# Side-chain swaps in a nanobody against bacterial peptidyl-tRNA hydrolase

Target, peptidyl-tRNA hydrolase: MANPKMVIIVRKDLGMRKGKLAAQAAHAAQEAILDRSGPIPRLKDSPDILAWLADNFRKIVVSVNSEAELLELYRQAVERGINHYLVMDLGKTEFAGVKTYTALALGPASESEVDSLSGSLPLI

Starting nanobody: EVQLVESGGGLVQAGGSLGLSCSASGLIFSELFMGWYRQAPGKQREFVARITKKSTPYYADTVKGRFTISRDNAKNTVYLQMNSLKPEDTAVYYCSSQTEEGRYYWGQGTLVTVSS

Backbone model:
Amino acid sequence: MANPKMVIIVRKDLGMRKGKLAAQAAHAAQEAILDRSGPIPRLKDSPDILAWLADNFRKIVVSVNSEAELLELYRQAVERGINHYLVMDLGKTEFAGVKTYTALALGPASESEVDSLSGSLPLI
Amino acid sequence: EVQLVESGGGLVQAGGSLGLSCSASGLIFSELFMGWYRQAPGKQREFVARITKKSTPYYADTVKGRFTISRDNAKNTVYLQMNSLKPEDTAVYYCSSQTEEGRYYWGQGTLVTVSS
Repeated sequence: MANPKMVIIVRKDLGMRKGKLAAQAAHAAQEAILDRSGPIPRLKDSPDILAWLADNFRKIVVSVNSEAELLELYRQAVERGINHYLVMDLGKTEFAGVKTYTALALGPASESEVDSLSGSLPLI
Repeated sequence: EVQLVESGGGLVQAGGSLGLSCSASGLIFSELFMGWYRQAPGKQREFVARITKKSTPYYADTVKGRFTISRDNAKNTVYLQMNSLKPEDTAVYYCSSQTEEGRYYWGQGTLVTVSS
């Protein structure tokens, strides 16, 4: 059986510096596996997340060129019940104080589910 | 108290069919993603199928065309119809639910054995 994977989609059009882009991708990956509904953060109780953590945490970073493309992928993940996290940066350092959607993590989930949304997107 | 209770597991010959059901209580069923996972001996629990609150189904590649997920919101029940069963489908099948906040709930599992 194929191991679950995570795909992180970043906004190439924003021109983020490498450090900022890396931090946004890390933020997406971290939050995608956490359940914050209770008083302390816990791992989501997902077999795909647990299998992913028990192996090599495969992550692939890909790009889109607009907020509209990012948000459409987010909408589809929500609609399909695919695990995800959408990063919103408050804009204090790079986006002129404007709240900005910068990255989306898809998964960890089955490879077929994640690829159905992101399989055509270019690697960064 | 959240409860998911599976039923319908059993022994079936390869090529046969079996229907599973899962009754849910303690949650607002119409607002949930419902689904099925399975776990074979010595393997990790794996995704089988999910159905959205709008009744849109999604399937693992290994079961597409053979399995059908459906839901009845009036009965708080999700179903898995399994056709063309193979020995590789032998597993404990778990009903799952997922809230918008990412909280998961699980049933106790029901064993399906497919003999050759």

Residues are numbered sequentially along each chain, not by an antibody scheme. All structures and binding changes were computed, not measured at the bench.

The binder's CDR1 and CDR2 initially met the target's Glu79, Arg80 and Gly81, at a helix end and adjoining loop, with binder Arg50 also pairing with target Glu113. CDR3 and the framework covered a second patch, the target's Asp45, Ser46 and Pro47. Each variant was built on and compared with the working design, the best so far.

## Phe33 to Tyr, Glu101 to Lys

Tyrosine in place of Phe33, with lysine in place of Glu101, yielded a binder predicted to grip more firmly. In CDR1, phenylalanine had rested against target residues 79–81; tyrosine's added hydroxyl allowed a hydrogen bond to the target's Val78 backbone. Lys101 in CDR3 only grazed target Lys44, where glutamate had made no steady contact. Both swaps were kept, their contributions unseparated.

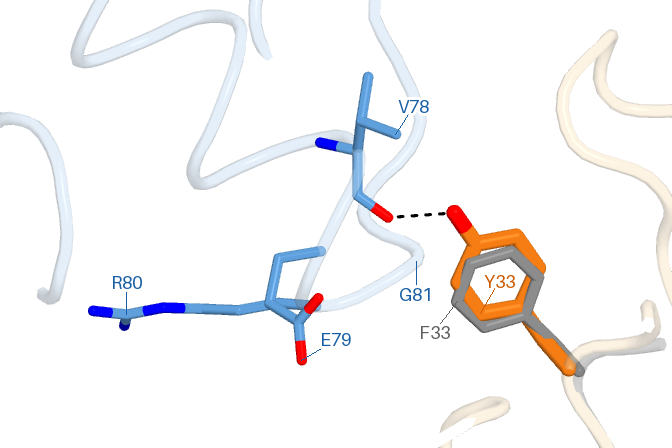
Tyrosine in place of Phe33 beside target Val78 to Gly81, with the old side chain gray, the new orange and target residues blue. Only one of the repeated predictions is pictured each time, with dashes for its possible hydrogen bonds; some don't hold up in repeat predictions, and the text doesn't count them.

## Lys53 to Arg, Tyr104 to Arg

With arginine in place of both Lys53 and Tyr104, predicted affinity rose again. Tyr104 in CDR3 had lain against the target's Asp45 and Ser46. Arg104 hydrogen-bonded to the Asp45 backbone, and its positive charge plausibly suited that acidic residue. Arg53 in CDR2 merely brushed target Val78. Both were carried forward, despite three hydrogen bonds lost elsewhere.

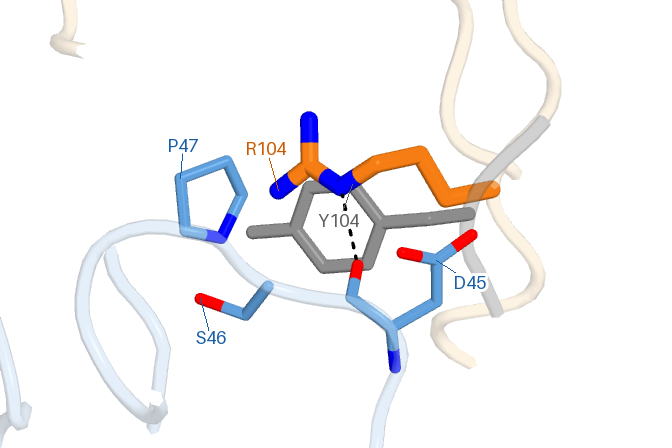
Arginine in place of Tyr104 beside target Asp45, Ser46 and Pro47.

## Tyr58 to Trp, Arg104 to Tyr

On this prediction, tryptophan in place of Tyr58 with tyrosine in place of Arg104 would make binding much weaker. No reliable pose emerged. Tyr58 in CDR2 had lain against target Arg80, so both patches were disturbed at once.

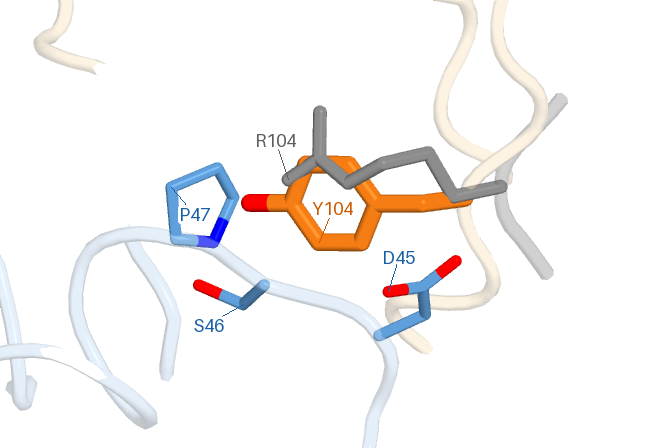
Tyrosine in place of Arg104 near target Asp45, Ser46 and Pro47.

## Leu32 to Tyr, Met34 to Gln

Tyrosine in place of Leu32 and glutamine in place of Met34 were together predicted to strengthen binding. Neither CDR1 position touched the target steadily, before or after, but framework Asp61 gained a hydrogen bond to target Ser112. The effect was presumably indirect. Both swaps entered the working design.

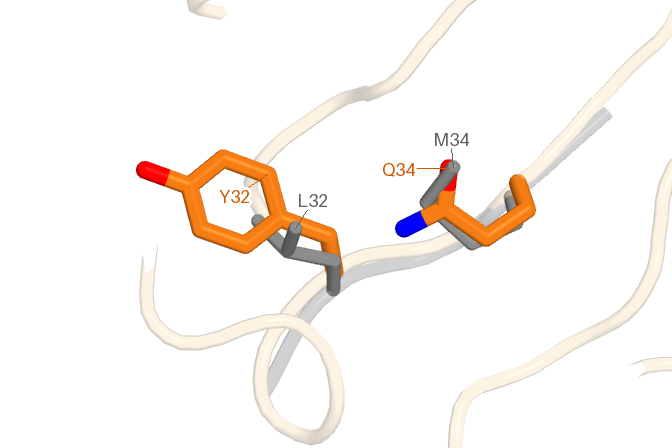
Tyrosine in place of Leu32 and glutamine in place of Met34, with no target residue close enough to draw.

## Arg104 to Leu

With leucine in place of Arg104, modelled affinity fell. Leucine settled against target Ser46, but offered neither charge nor a side-chain donor, and the bond to the target's Asp45 backbone disappeared. Binder Asp61 also let go of target Ser112. Arginine stayed.

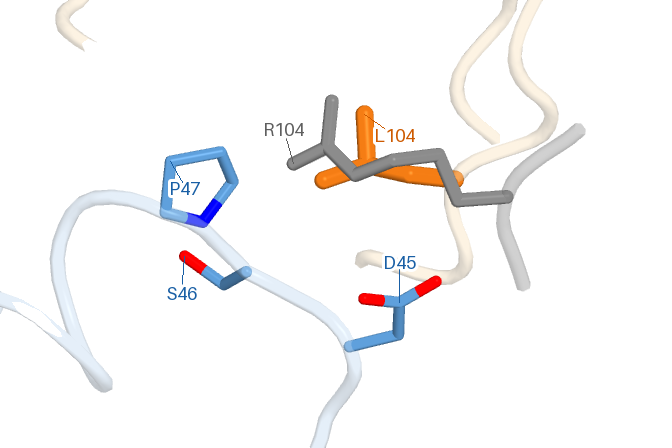
Leucine in place of Arg104 beside target Asp45, Ser46 and Pro47.

## Thr52 to His, Gln98 to Leu

Histidine in place of Thr52, with leucine in place of Gln98, gave a far looser predicted grip and no trustworthy pose. Thr52 in CDR2 had touched target Arg80, while Gln98 in CDR3 skimmed target Gly81. Crowding or lost polarity could have been responsible; neither swap was kept.

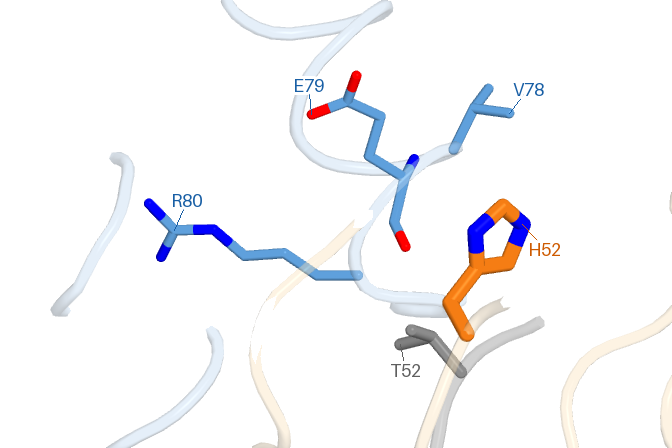
Histidine in place of Thr52 near target Val78, Glu79 and Arg80.

## Tyr33 to Leu

Leucine in place of Tyr33 raised predicted affinity and was adopted. Tyrosine's hydrogen bond to target Val78 vanished, leucine only lightly touched target residues 79–81, and binder Thr52 eased off target Arg80. These contacts did not explain the gain, but showed that the hydrogen bond was dispensable.

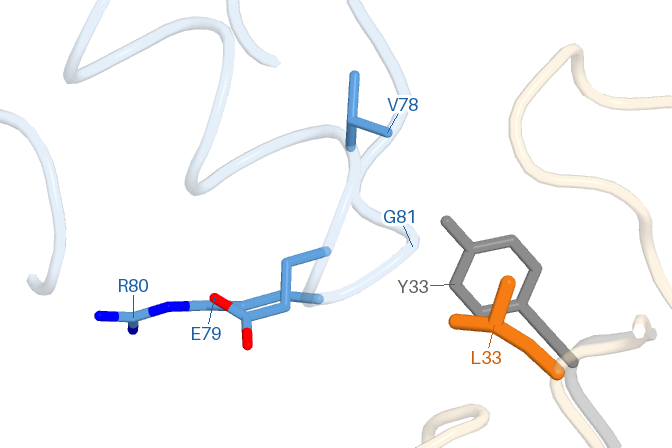
Leucine in place of Tyr33 beside target Val78 to Gly81.

## Gln98 to His, Arg104 to Tyr

Histidine in place of Gln98 with tyrosine in place of Arg104 would, by prediction, make binding much weaker. In the working design, Gln98 now hydrogen-bonded to the target's Gly81 backbone; histidine hardly reached it. Tyr104 lay against target Asp45 and Ser46 without arginine's bond. With two backbone bonds gone, and Asp61's bond too, the pair was dropped.

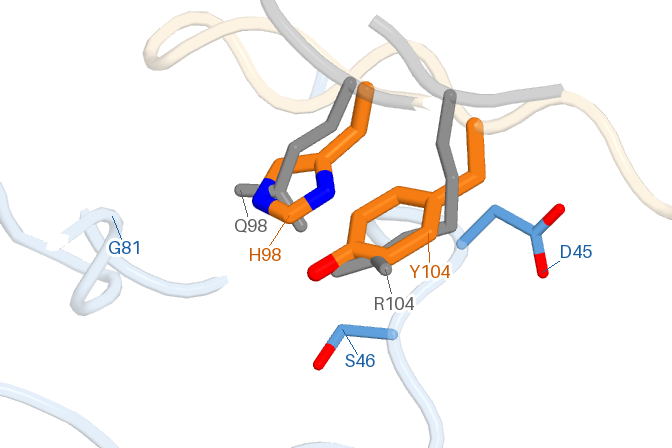
Tyrosine in place of Arg104 and histidine in place of Gln98, with target Asp45, Ser46 and Gly81.

## Tyr58 to Gln, Glu100 to Thr

Glutamine in place of Tyr58 and threonine in place of Glu100 were predicted to weaken binding sharply, leaving no credible pose. The variant lacked the ring that met target Arg80 and shortened the CDR3 side chain that rested on target Val78. Either could have mattered.

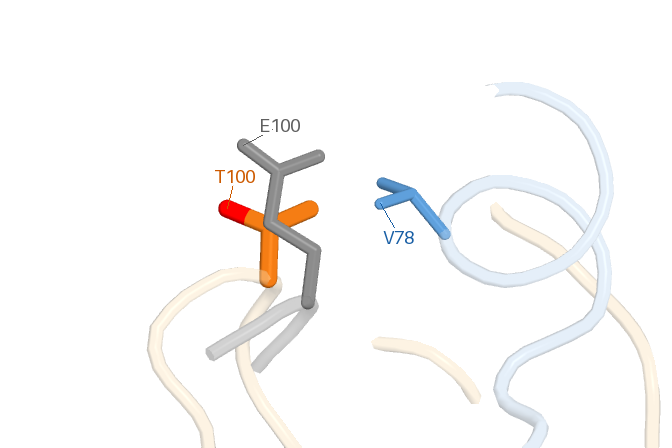
Threonine in place of Glu100 near target Val78, with the variant laid onto the earlier design's pose.

## Arg50 to Leu, Tyr58 to Leu

With leucine in place of both Arg50 and Tyr58, computed affinity fell steeply and the pose became uncertain. Arg50 in CDR2 had bonded to the target's Arg80 backbone and formed a salt bridge with target Glu113. Leucine's side chain could do neither, and position 58 lost its ring as well.

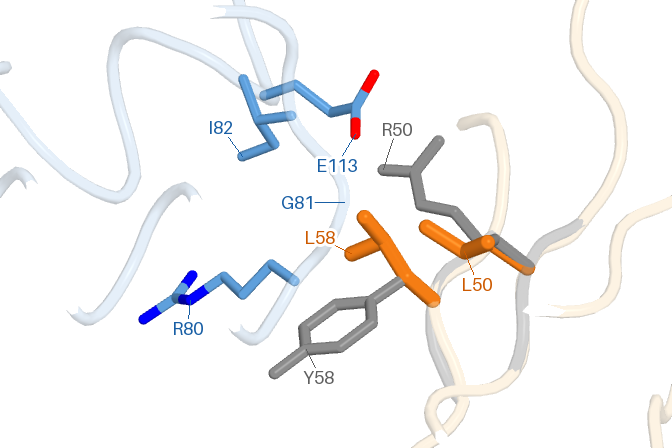
Leucines in place of Arg50 and Tyr58 near target Arg80, Gly81 and Glu113, with the variant laid onto the earlier design's pose.

## Arg104 to Asn

Asparagine in place of Arg104 yielded a binder expected to grip far less firmly. Shorter and uncharged, it scarcely touched target Asp45, and Asp61's bond was lost. Framework Phe47 gained contact with target Glu113 without compensating. Polarity alone apparently could not replace arginine's reach and charge.

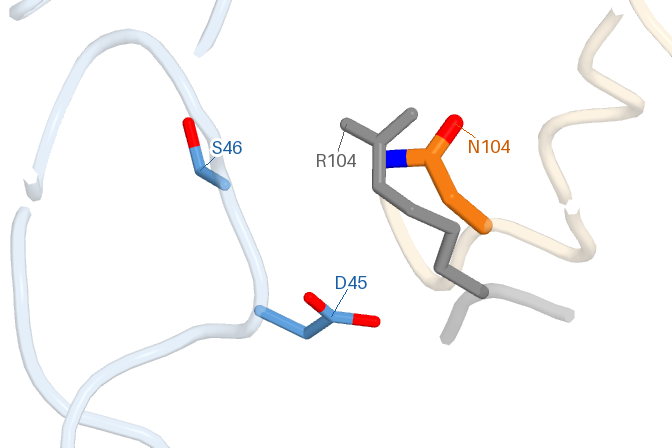
Asparagine in place of Arg104 beside target Asp45 and Ser46.

## Glu100 to Tyr, Arg104 to Ile

Predicted affinity sank far below the working design's with tyrosine in place of Glu100 and isoleucine in place of Arg104. Tyr100 only grazed target Val78, and nonpolar Ile104 brushed target Asp45 and Pro47 without bonding. Binder Leu33 moved against target Arg80, but both altered positions had loosened.

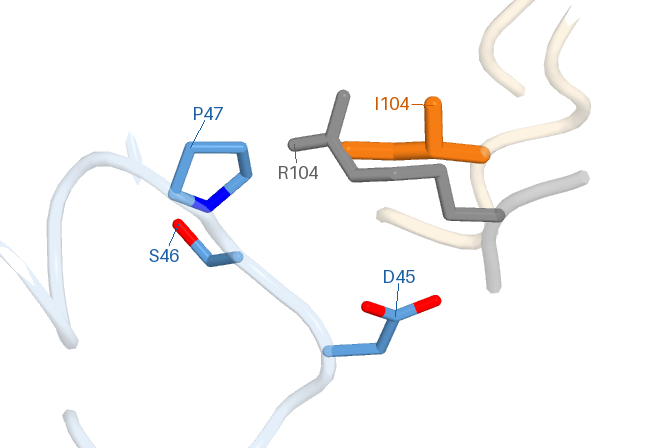
Isoleucine in place of Arg104 beside target Asp45, Ser46 and Pro47.

## Leu33 to Phe, Arg104 to Tyr

On this prediction, phenylalanine in place of Leu33 with tyrosine in place of Arg104 would make binding far weaker. These starting residues regained their original contacts, Phe33 with target residues 79–81 and Tyr104 with target Asp45 and Ser46. The fuller packing apparently did not offset losing the hydrogen bonds from Arg104 and Asp61.

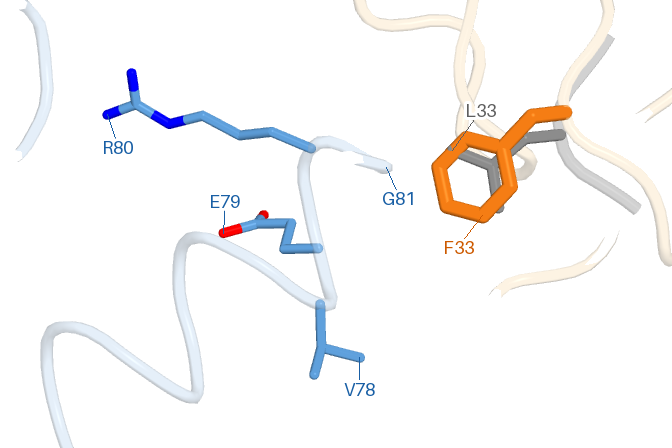
Phenylalanine in place of Leu33 beside target Val78 to Gly81.

## Tyr58 to Asp, Gln98 to Pro

Aspartate in place of Tyr58 and proline in place of Gln98 were predicted to weaken binding greatly, with no dependable pose. A negative charge facing target Arg80 might have seemed attractive, but it cost the ring. Proline also could not donate glutamine's bond to target Gly81, and may have distorted CDR3.

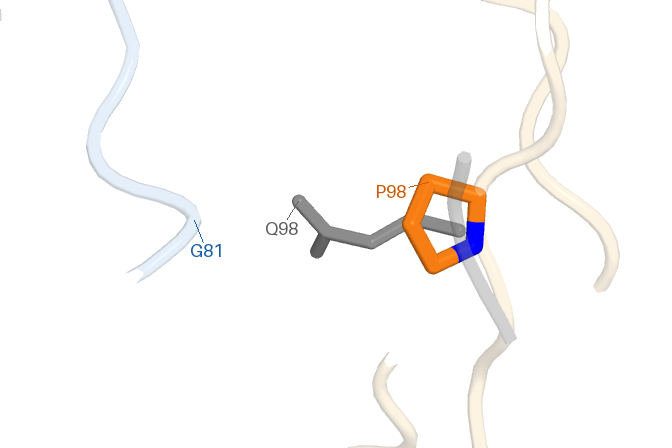
Proline in place of Gln98 near target Gly81, with the variant laid onto the earlier design's pose.

## Arg103 to Ile

With isoleucine in place of Arg103, modelled affinity stayed about level, and the swap was not adopted. This CDR3 arginine no longer had a steady partner; isoleucine lightly touched target Asp45 and Pro47, and binder Phe47 met target Glu113. Neighbouring Arg104 lost its backbone bond, suggesting that this bond was not the whole of its value.

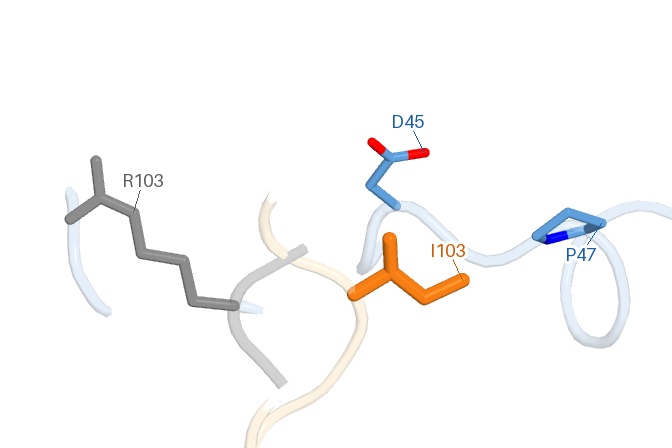
Isoleucine in place of Arg103 near target Asp45 and Pro47, with the old binder laid onto the new pose.

## Arg50 to Gln, Thr52 to Arg

Glutamine in place of Arg50, with arginine in place of Thr52, gave a much looser predicted grip and no convincing pose. Neutral glutamine could not keep the salt bridge to target Glu113. Where threonine had skimmed target Glu79 and Arg80, arginine may have been crowded or repelled by Arg80.

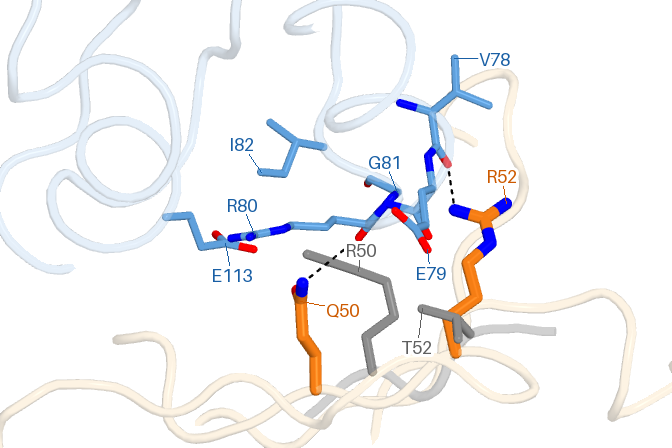
Glutamine in place of Arg50 and arginine in place of Thr52, near target Val78 to Ile82 and Glu113.

## Gln34 to Met, Arg104 to Tyr

Computed affinity dropped far below the working design's with methionine in place of Gln34 and tyrosine in place of Arg104. Position 34 remained without steady contact, while Tyr104 again traded arginine's bond for packing on target Asp45 and Ser46. That trade was the likelier cause, though an indirect effect of Met34 remained possible.

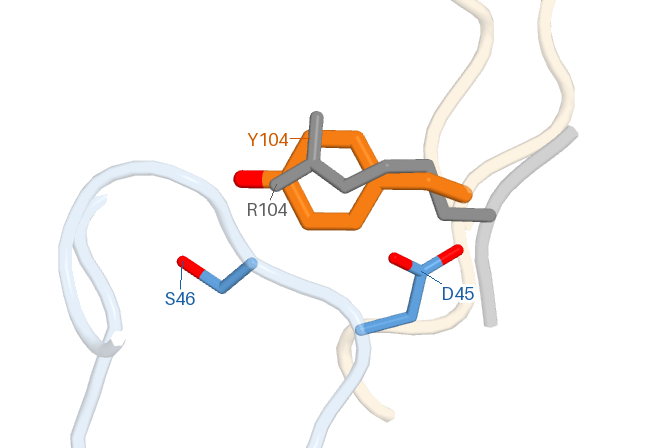
Tyrosine in place of Arg104 beside target Asp45 and Ser46.

## Arg50 to Lys, Tyr58 to Phe

Lysine in place of Arg50 with phenylalanine in place of Tyr58 would, by prediction, make binding much weaker. Yet lysine kept the salt bridge to target Glu113 and bonded to the target's Arg80 and Gly81 backbones, and phenylalanine still lay against Arg80. Binder Asp61 and Gln98 lost their hydrogen bonds, so even these conservative swaps may have shifted the fit.

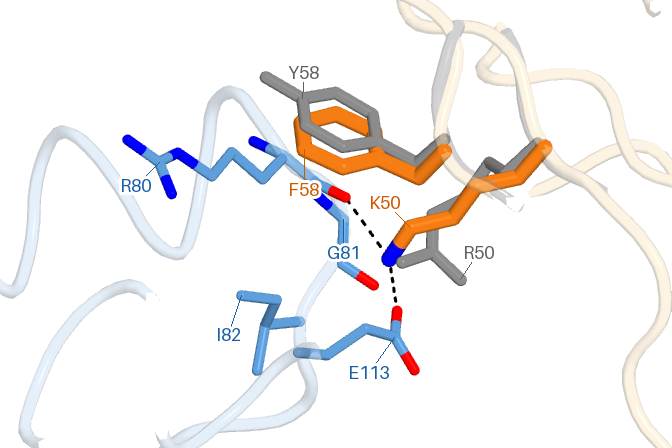
Lysine in place of Arg50 and phenylalanine in place of Tyr58, beside target Arg80, Gly81 and Glu113.

## The resulting design

The best design was the variant that introduced Leu33, and it also carried Tyr32, Gln34, Arg53, Lys101 and Arg104. It had a confidently modelled interface and was predicted to bind far better than the start.

Final sequence: EVQLVESGGGLVQAGGSLGLSCSASGLIFSEYLQGWYRQAPGKQREFVARITRKSTPYYADTVKGRFTISRDNAKNTVYLQMNSLKPEDTAVYYCSSQTEKGRRYWGQGTLVTVSS

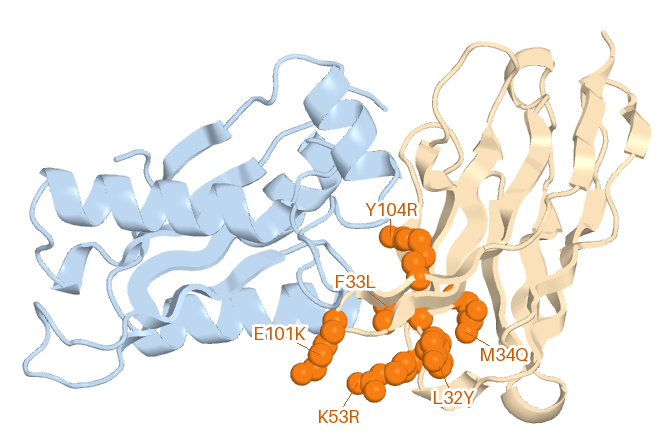
The final complex, target pale blue and binder pale orange, with side chains that differ from the start as orange spheres.

## What the target wants

The predictions favored a long, positive side chain facing the target's Asp45. Arginine at binder position 104 beat leucine and asparagine in single swaps, with framework Tyr37, Arg45 and Trp106 covering target Pro47 nearby.

At the other patch, they favored Arg50 linking the target's Arg80 backbone to Glu113, Tyr58 against Arg80, Gln98 bonding to Gly81, and Glu100 against Val78. Every variant altering these binder positions fared far worse, but always with two swaps, so individual requirements remained inferred. Binder Asp61 added a bond to target Ser112.

Leucine was favored over tyrosine at position 33, and position 103 tolerated isoleucine. The predictions argued against removing the charge at 50 or 104, enlarging Thr52, or assuming that a similar side chain or an extra contact would preserve the fit.